The starting design is an 81-residue helical minibinder set against a glyoxalase/bleomycin resistance/dioxygenase family protein from Gammaproteobacteria. Every complex described here is a computed model, and every binding outcome is a prediction drawn from those models.

Target: MACFTHIALHVQDVDKCVDFYQQYAELILVRERNIHGKQIIWLAEPSKESCFIFVILPGGPGHQQADNDFSHLGFALSDKKRVDDIAKKAAQAGILLWPPKQEPFPVGYYCGVLDPDGNRVEFSYGQPLGDNASHD

Starting design: SISVRELRRENMRVMDELRRSGDLREIEEFRRRPLRQARIAKRYADQGDDVGQQKYRAYSAFGYYADVLREEVEAAKRAAQ

This is the structural model for those sequences.
């Protein structure tokens, strides 16, 4: 059986993307390589540094998704208030893509945010996923 | 018609203008129009139209943006008094 270990994304501005994921998802930097001015970054959830890695690679054309493309990253939060806090922070920064919405289990309460490279990032509560997984 | 990306760009430009003017009546007008459009787009989204779903999300976000902007302007006016 395969084990999910990482996702790697090319981004045009490594520093902005690292700052975004540290600020919004509270990921921590666990590895940094700087080779001829190009940064390769590994981010992880605190205490899960050996479980799953988000790899930030320098370069690429940036991300622009078609209107019918819902591709996104997802992060679970501990409660609805934290979803609301993320949404307000994102709106004040001009990067909120969809406001908080309650849907039936297993979708839950969620909002969407734009990262600095154009990736869609969902923050949610009430899904059967992560350390605070809801039950049904 | 207009793409979701173009719609977002145009609405962000309008929000920047409203932030500078601080006109609460114009902010409320800006709030109502996207929410009307969101209801229209939702009908298409409920029929399985992916573009309708994206427009619904985009219009709903601009209603939320208008609410945040109103709070900012009201706070700034109180601080100036």
């Amino acid at each position: 059986m395969a084990c999910f270990t990482h996702i790697a994304l090319h981004v045009q501005d490594v520093d902005k993307c690292v700052d975004f994921y540290q600020q919004y998802a509270e990921l921590i930097l666990v590895r940094e390589r700087n080779i001829h001015g190009k940064q390769i970054i590994w981010l992880a959830e605190p205490s899960k540094e050996s479980c799953f890695i988000f790899v930030i690679l320098p370069g690429g054309p940036g991300h622009q998704q078609a209107d019918n493309d819902f591709s996104h990253l997802g992060f679970a939060l501990s409660d609805k208030k934290r979803v609301d806090d993320i949404a307000k922070k994102a709106a004040q920064a001009g990067i909120l893509l969809w406001p908080p919405k309650q849907e039936p289990f297993p979708v839950g309460y969620y909002c969407g945010v734009l990262d600095p490279d154009g990736n869609r990032v969902e923050f949610s509560y009430g899904q059967p996923l992560g350390d605070n997984a809801s039950h049904d | 018609s207009i793409s979701v990306r173009e719609l977002r760009r145009e609405n962000m430009r309008v929000m920047d203008e409203l932030r500078r003017s601080g006109d609460l009546r114009e902010i409320e007008e800006f709030r109502r129009r996207p929410l009307r459009q969101a209801r229209i787009a939702k009908r298409y989204a409920d029929q399985g139209d992916d573009v309708g779903q994206q427009k619904y999300r985009a219009y709903s976000a601009f209603g939320y943006y208008a609410d945040v902007l109103r709070e900012e302007v009201e706070a700034a006016k109180r601080a100036a008094q």

The binder lays its third helix along the target's loop from Gly94 to Pro100. Binder Arg57 meets Trp98 and Ser60 meets Pro99, while Tyr64 and Tyr65 touch both this loop and a target helix around Ala91. Binder Glu71 forms a salt bridge with Lys88 of that helix.

Toward the start of the third helix, Asp50, Val51 and Gln54 face a second target patch made of Asp67, Asn68 and Phe70. The binder's first helix adds Val4, Arg8 and Met12, which rest against target Asp67, Leu97 and Gly94, respectively. This design is the current lead at the outset, and each mutant is made from whichever design leads at the time.

## Mutant 1: Y56K

The predicted effect of Y56K is reduced target engagement. Tyr56, on the binder's third helix, only grazes target Lys101. A lysine in its place brings two positive charges close together, and their repulsion is the likely cost. The change is dropped.

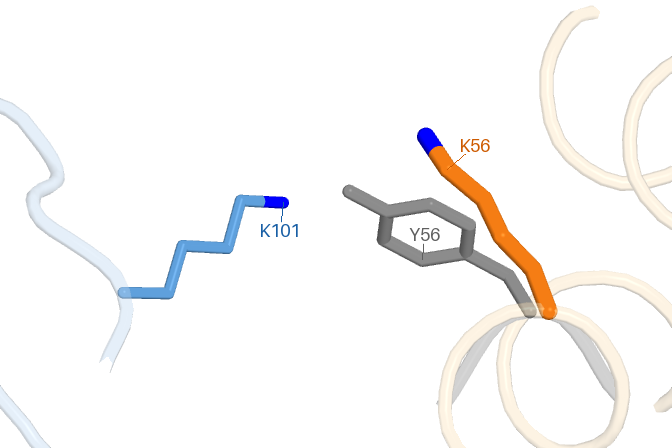
Y56K beside target Lys101, with the old side chain in gray, the new one in orange and the target in blue. Throughout, dashed lines are the polar contacts of just the one model drawn; the discussion ignores those that don't recur across predictions.

## Mutant 2: M12Y

Once M12Y is made, the binder is expected to grip the target about as tightly as the current lead does. Tyrosine rests against target Gly94, as methionine does. Elsewhere, target Lys88 loses its contacts with binder Tyr64 and Glu71 and gains one with Val68. The reshuffle brings no evident advantage, and Met12 stays.

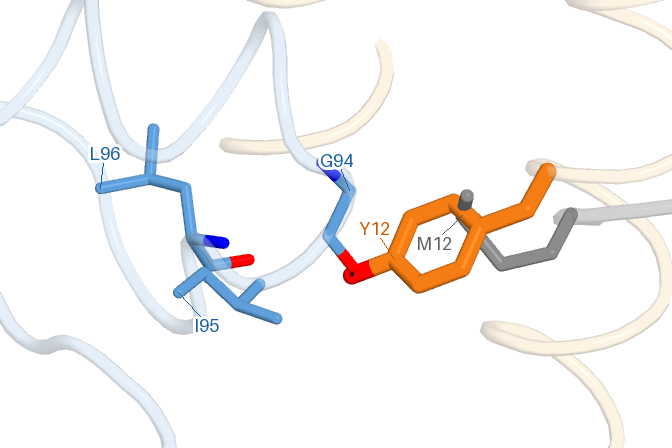
M12Y with target Gly94, Ile95 and Leu96.

## Mutant 3: S60I

Predicted affinity after S60I is essentially unchanged. Both the small polar serine and the branched, hydrophobic isoleucine lie against target Pro99, and binder Tyr64 loses its packing against target Lys88. The added bulk finds no new partner, and the change is not kept.

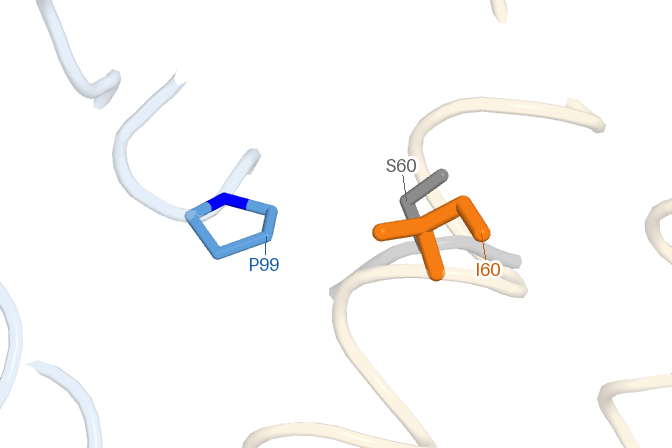
S60I next to target Pro99.

## Mutant 4: Y56F

Compared with the current lead, Y56F produces roughly equivalent binding in the model. Removing the hydroxyl ends the faint contact with target Lys101. That contact appears dispensable, which suggests that Y56K suffers from its added charge more than from the loss of tyrosine. Tyr56 remains.

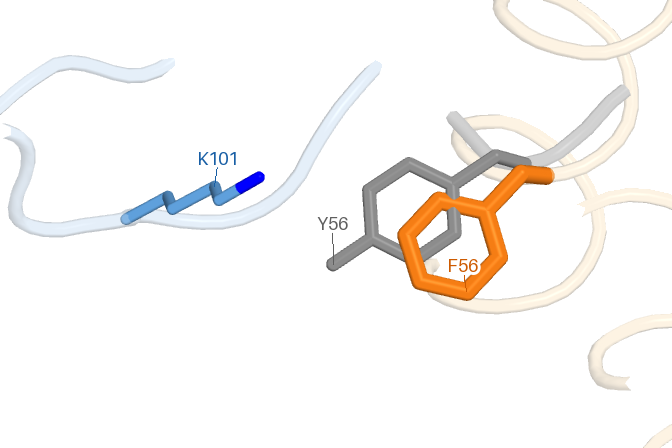
Y56F shown with target Lys101.

## Mutant 5: R57I

With R57I, computed target engagement is comparable to that of the current lead. Isoleucine takes over arginine's contact with target Trp98, so a positive charge does not seem necessary there. Binder Ala61 gains a contact with target Pro99, while Tyr64 stops packing against target Lys88. The lead is unchanged.

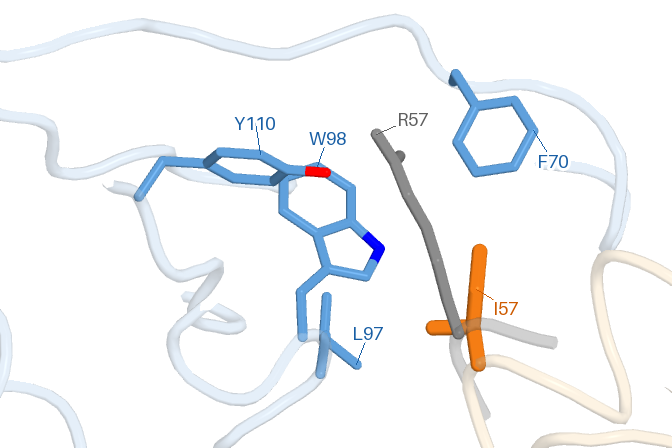
R57I among target Phe70, Leu97, Trp98 and Tyr110.

## Mutant 6: A61H

Once A61H is made, the binder is predicted to hold the target far more loosely. Ala61 sits midway along the third helix, lightly brushing target Leu96, Leu97, Trp98 and Pro99. With histidine, the model finds no reliable placement for the binder. The ring probably cannot fit where the helix passes so close to the loop, and alanine is retained.

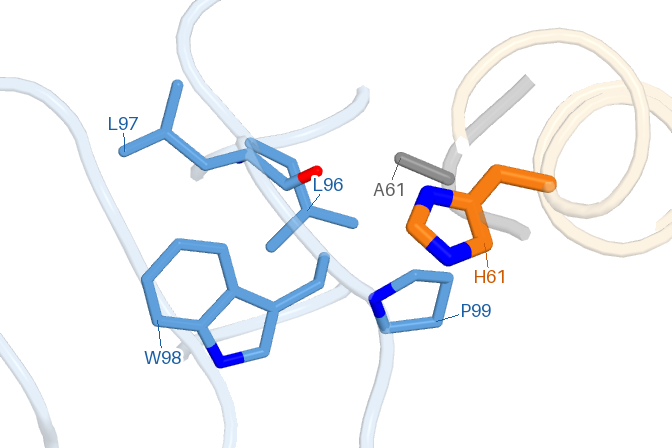
A61H facing target Leu96, Leu97, Trp98 and Pro99.

## Mutant 7: A61W

Modelled affinity after A61W is sharply reduced. A bulky indole replaces the methyl group facing the target's Leu96 to Pro99 stretch, and no dependable complex emerges. Tryptophan might seem a chemical match for these hydrophobic neighbours, but there appears to be no room for it. The starting design still leads.

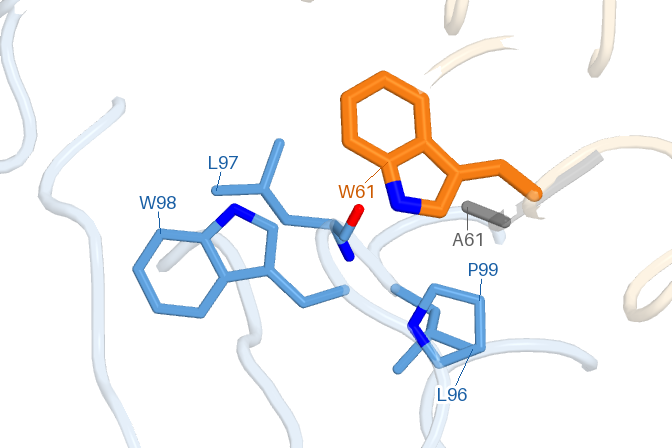
A61W at the target loop from Leu96 to Pro99.

## Mutant 8: Y65M

Y65M produces much tighter predicted binding than the current lead. Binder Tyr65 lies against target Ala91, Gly94 and Leu96 and hydrogen bonds to the backbone of Gly94, Ile95 and Leu96. Methionine keeps the packing and gives up those bonds. Binder Ala61 now settles against target Leu96, while Tyr64 lets go of target Lys88.

A plausible reading is that the rigid tyrosine fits poorly despite its hydrogen bonds, and that a slimmer side chain lets the helix seat better. This mutant becomes the current lead.

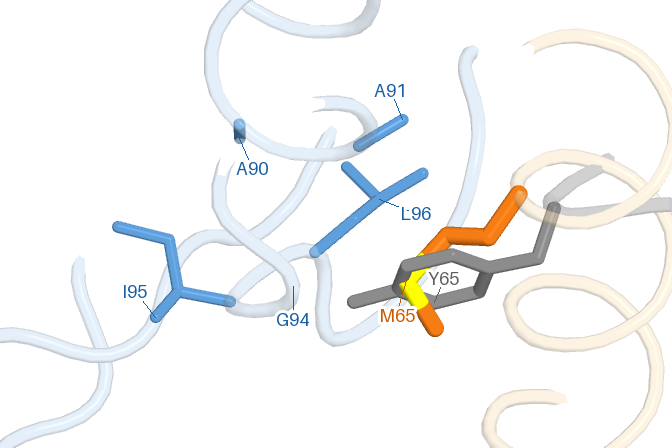
Y65M with target Ala90, Ala91, Gly94, Ile95 and Leu96.

## Mutant 9: R57N

R57N leaves predicted target engagement comparable to that of the new lead. Asparagine still touches target Trp98 and adds a hydrogen bond to target Lys101. Such a bond may yield little because both partners could otherwise bond to water. Arg57 stays.

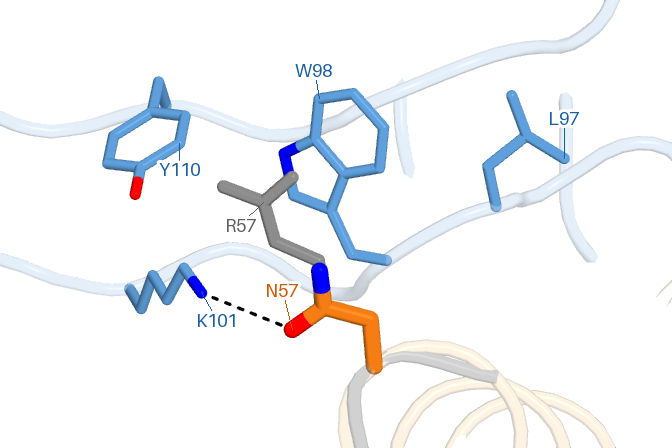
R57N among target Leu97, Trp98, Lys101 and Tyr110.

## Mutant 10: S3D

Once S3D is made, the binder is expected to grip more loosely than the current lead. Ser3, in the loop before the first helix, skims target Asp67, whereas aspartate makes no lasting contact. Neighbouring Val4 loses both its backbone hydrogen bond and its packing with Asp67. Binder Gln54 also leaves target Phe70, although Val68 picks up target Lys88. Repulsion between the two aspartates may push this end of the binder away. The change is dropped.

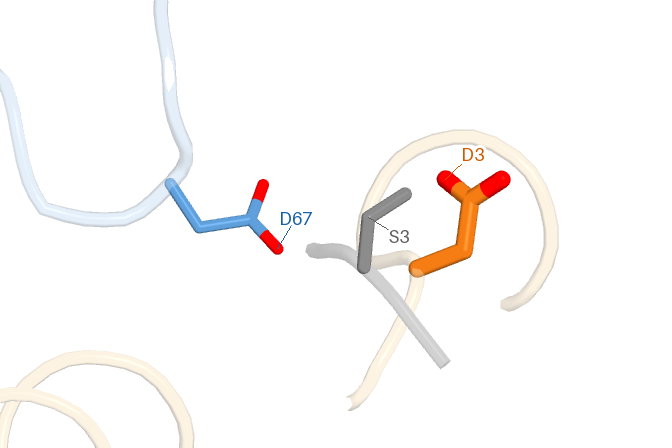
S3D shown with target Asp67.

## Mutant 11: A61V

Computed affinity after A61V is greatly reduced. In the current lead, Ala61 rests against target Leu96 and Leu97, and valine extends that contact to Trp98 and Pro99. However, binder Met65 loses target Leu96, and Arg57 replaces Gln54 against target Phe70. Even two extra methyl groups seem to wedge the helix out of position, so the added contacts probably reflect crowding. Alanine is kept.

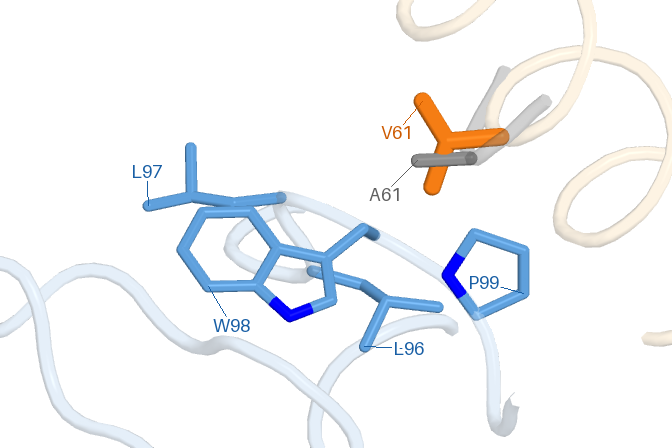
A61V against target Leu96, Leu97, Trp98 and Pro99.

## Mutant 12: M12Q

Compared with the current lead, M12Q produces tighter modelled binding. Methionine at this first-helix position now only grazes target Gly94, and glutamine does the same, so the contacts do not explain the gain. A polar amide may simply suit the edge of the interface. The change is carried forward alongside Y65M.

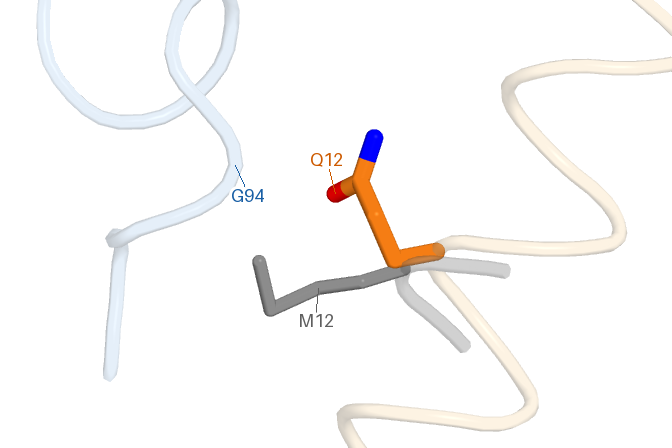
M12Q near target Gly94.

## Mutant 13: Y64E

The predicted effect of Y64E is a steep fall in target engagement. Binder Tyr64 spans Ala87 and Ala91 on the target helix and Leu96, Pro99 and Pro100 on the loop. With glutamate, the binder has no convincing docked position. The likely reason is that a broad aromatic contact is replaced by a charge on a nonpolar surface. Tyr64 remains.

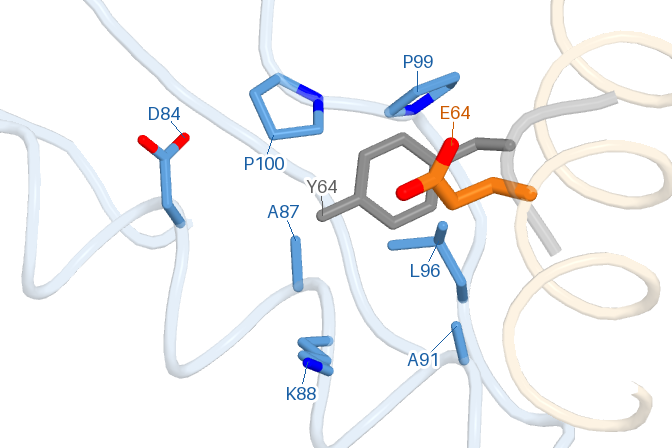
Y64E with target Asp84, Ala87, Lys88, Ala91, Leu96, Pro99 and Pro100.

## Mutant 14: A61W

Once A61W is made in the lead carrying Y65M and M12Q, the expected grip is far looser. Alanine's fit against target Leu96 and Leu97 gives way to a complex that cannot be modelled with confidence. The two retained changes evidently make no extra room for tryptophan, and the current lead stands.

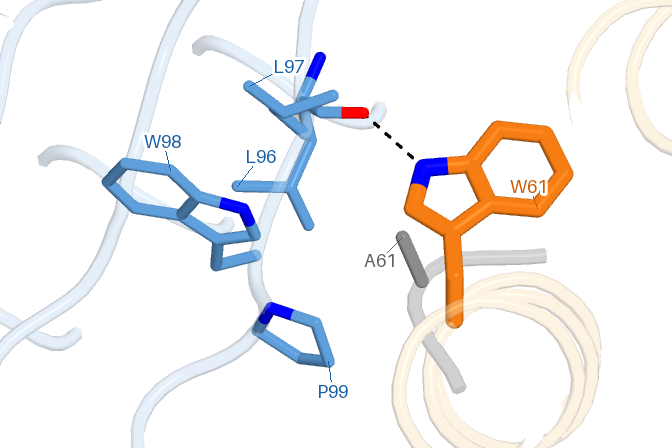
A61W beside target residues Leu96 through Pro99.

## Mutant 15: Q54L

Predicted affinity after Q54L is reduced. Glutamine and leucine both lie against target Asp67 and Phe70, so the contacts alone give no reason. With target Asp67 and Arg120 nearby, this spot may favor a side chain that can hydrogen bond. Gln54 is retained.

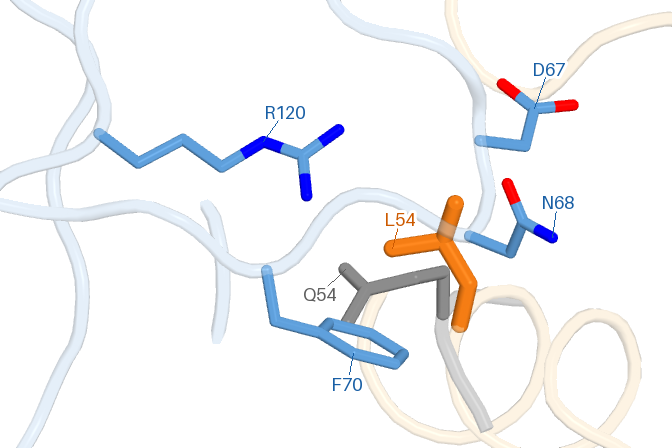
Q54L among target Asp67, Asn68, Phe70 and Arg120.

## Mutant 16: R19S

R19S produces computed binding roughly equivalent to that of the current lead. Arg19, on the first helix, just reaches target Gln92, and the shorter serine has no consistent target partner. That glancing contact seems to contribute little. The change is not adopted.

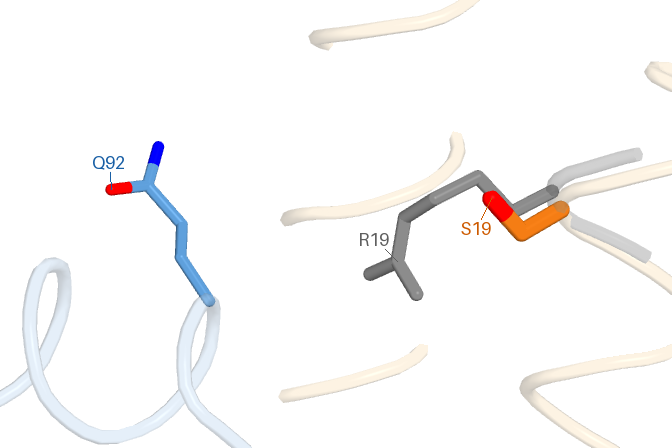
R19S shown with target Gln92.

## Mutant 17: Q53F

The modelled effect of Q53F is improved target engagement. Gln53, early in the third helix, has no stable contact with the target, whereas phenylalanine reaches target Phe70. Bringing the two aromatic rings together probably buries nonpolar surface that glutamine leaves uncovered. This mutant becomes the current lead.

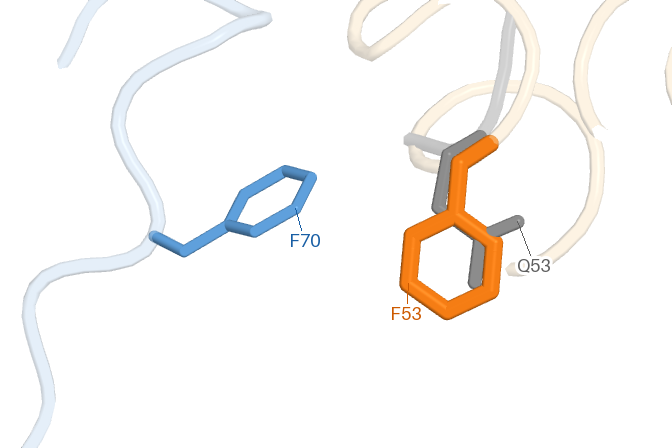
Q53F next to target Phe70.

## Mutant 18: M65A

Once M65A is made, the binder is predicted to grip about as tightly as the current lead. Methionine's contacts with target Ala91, Gly94 and Leu96 shrink to a light touch on Ala91, and binder Val68 loses its contact with that residue. Since this costs so little, the large gain from Y65M probably comes mostly from removing tyrosine. Met65 stays.

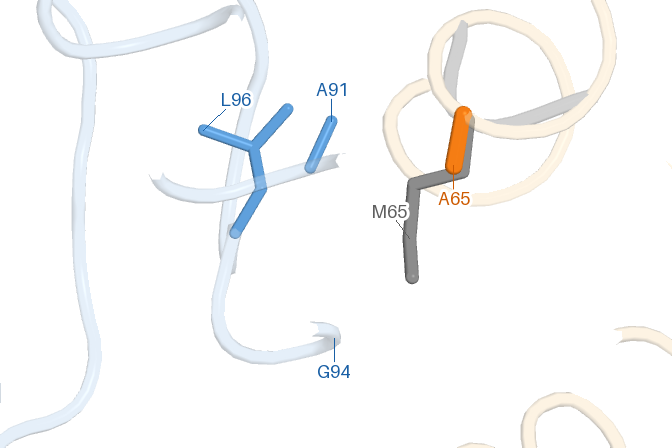
M65A with target Ala91, Gly94 and Leu96.

## The best design and what the target favors

The best design carries M12Q, Q53F and Y65M, and its predicted binding is far better than that of the starting design.

Final design: SISVRELRRENQRVMDELRRSGDLREIEEFRRRPLRQARIAKRYADQGDDVGFQKYRAYSAFGYMADVLREEVEAAKRAAQ

Its interface is modelled with confidence. The third helix runs from target Asp67 and Phe70, along the Leu96 to Pro100 loop, to Ala91 and Gln92. Binder Gln54, Arg57 and Glu72 hydrogen bond to target Arg120, Tyr110 and Gln92, respectively.

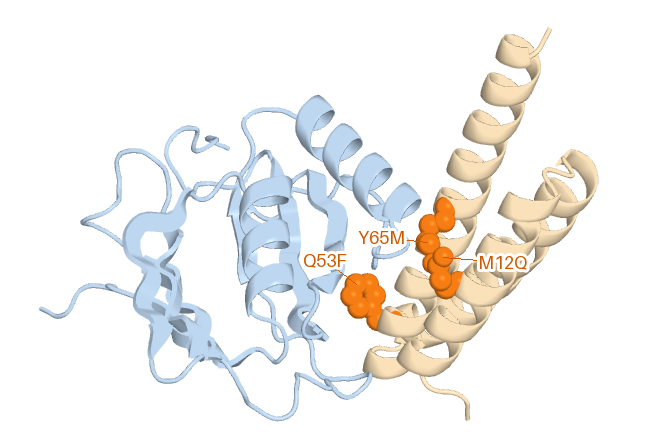
The final complex, with the target in pale blue, the binder in pale orange and the side chains from M12Q, Q53F and Y65M as orange spheres.

The predictions favor a third helix seated closely against the target's hydrophobic loop, with binder positions 61 and 64 at the heart of the interface. Position 61 needs a very small side chain, as alanine far outranks valine, histidine and tryptophan. Position 64 is well served by tyrosine bridging the target's helix and loop, although glutamate is the only alternative tested. At position 65, methionine or alanine is preferable to tyrosine, despite the latter's hydrogen bonds.

Around this centre, the models favor phenylalanine at binder position 53 to meet target Phe70, glutamine over leucine at 54, and glutamine over methionine at 12. Positions 19, 57 and 60 tolerate the replacements tried. The predictions argue against bulk at 61, an acidic side chain at 64, and like charges facing each other at the rim, whether lysine at 56 near target Lys101 or aspartate at 3 near target Asp67.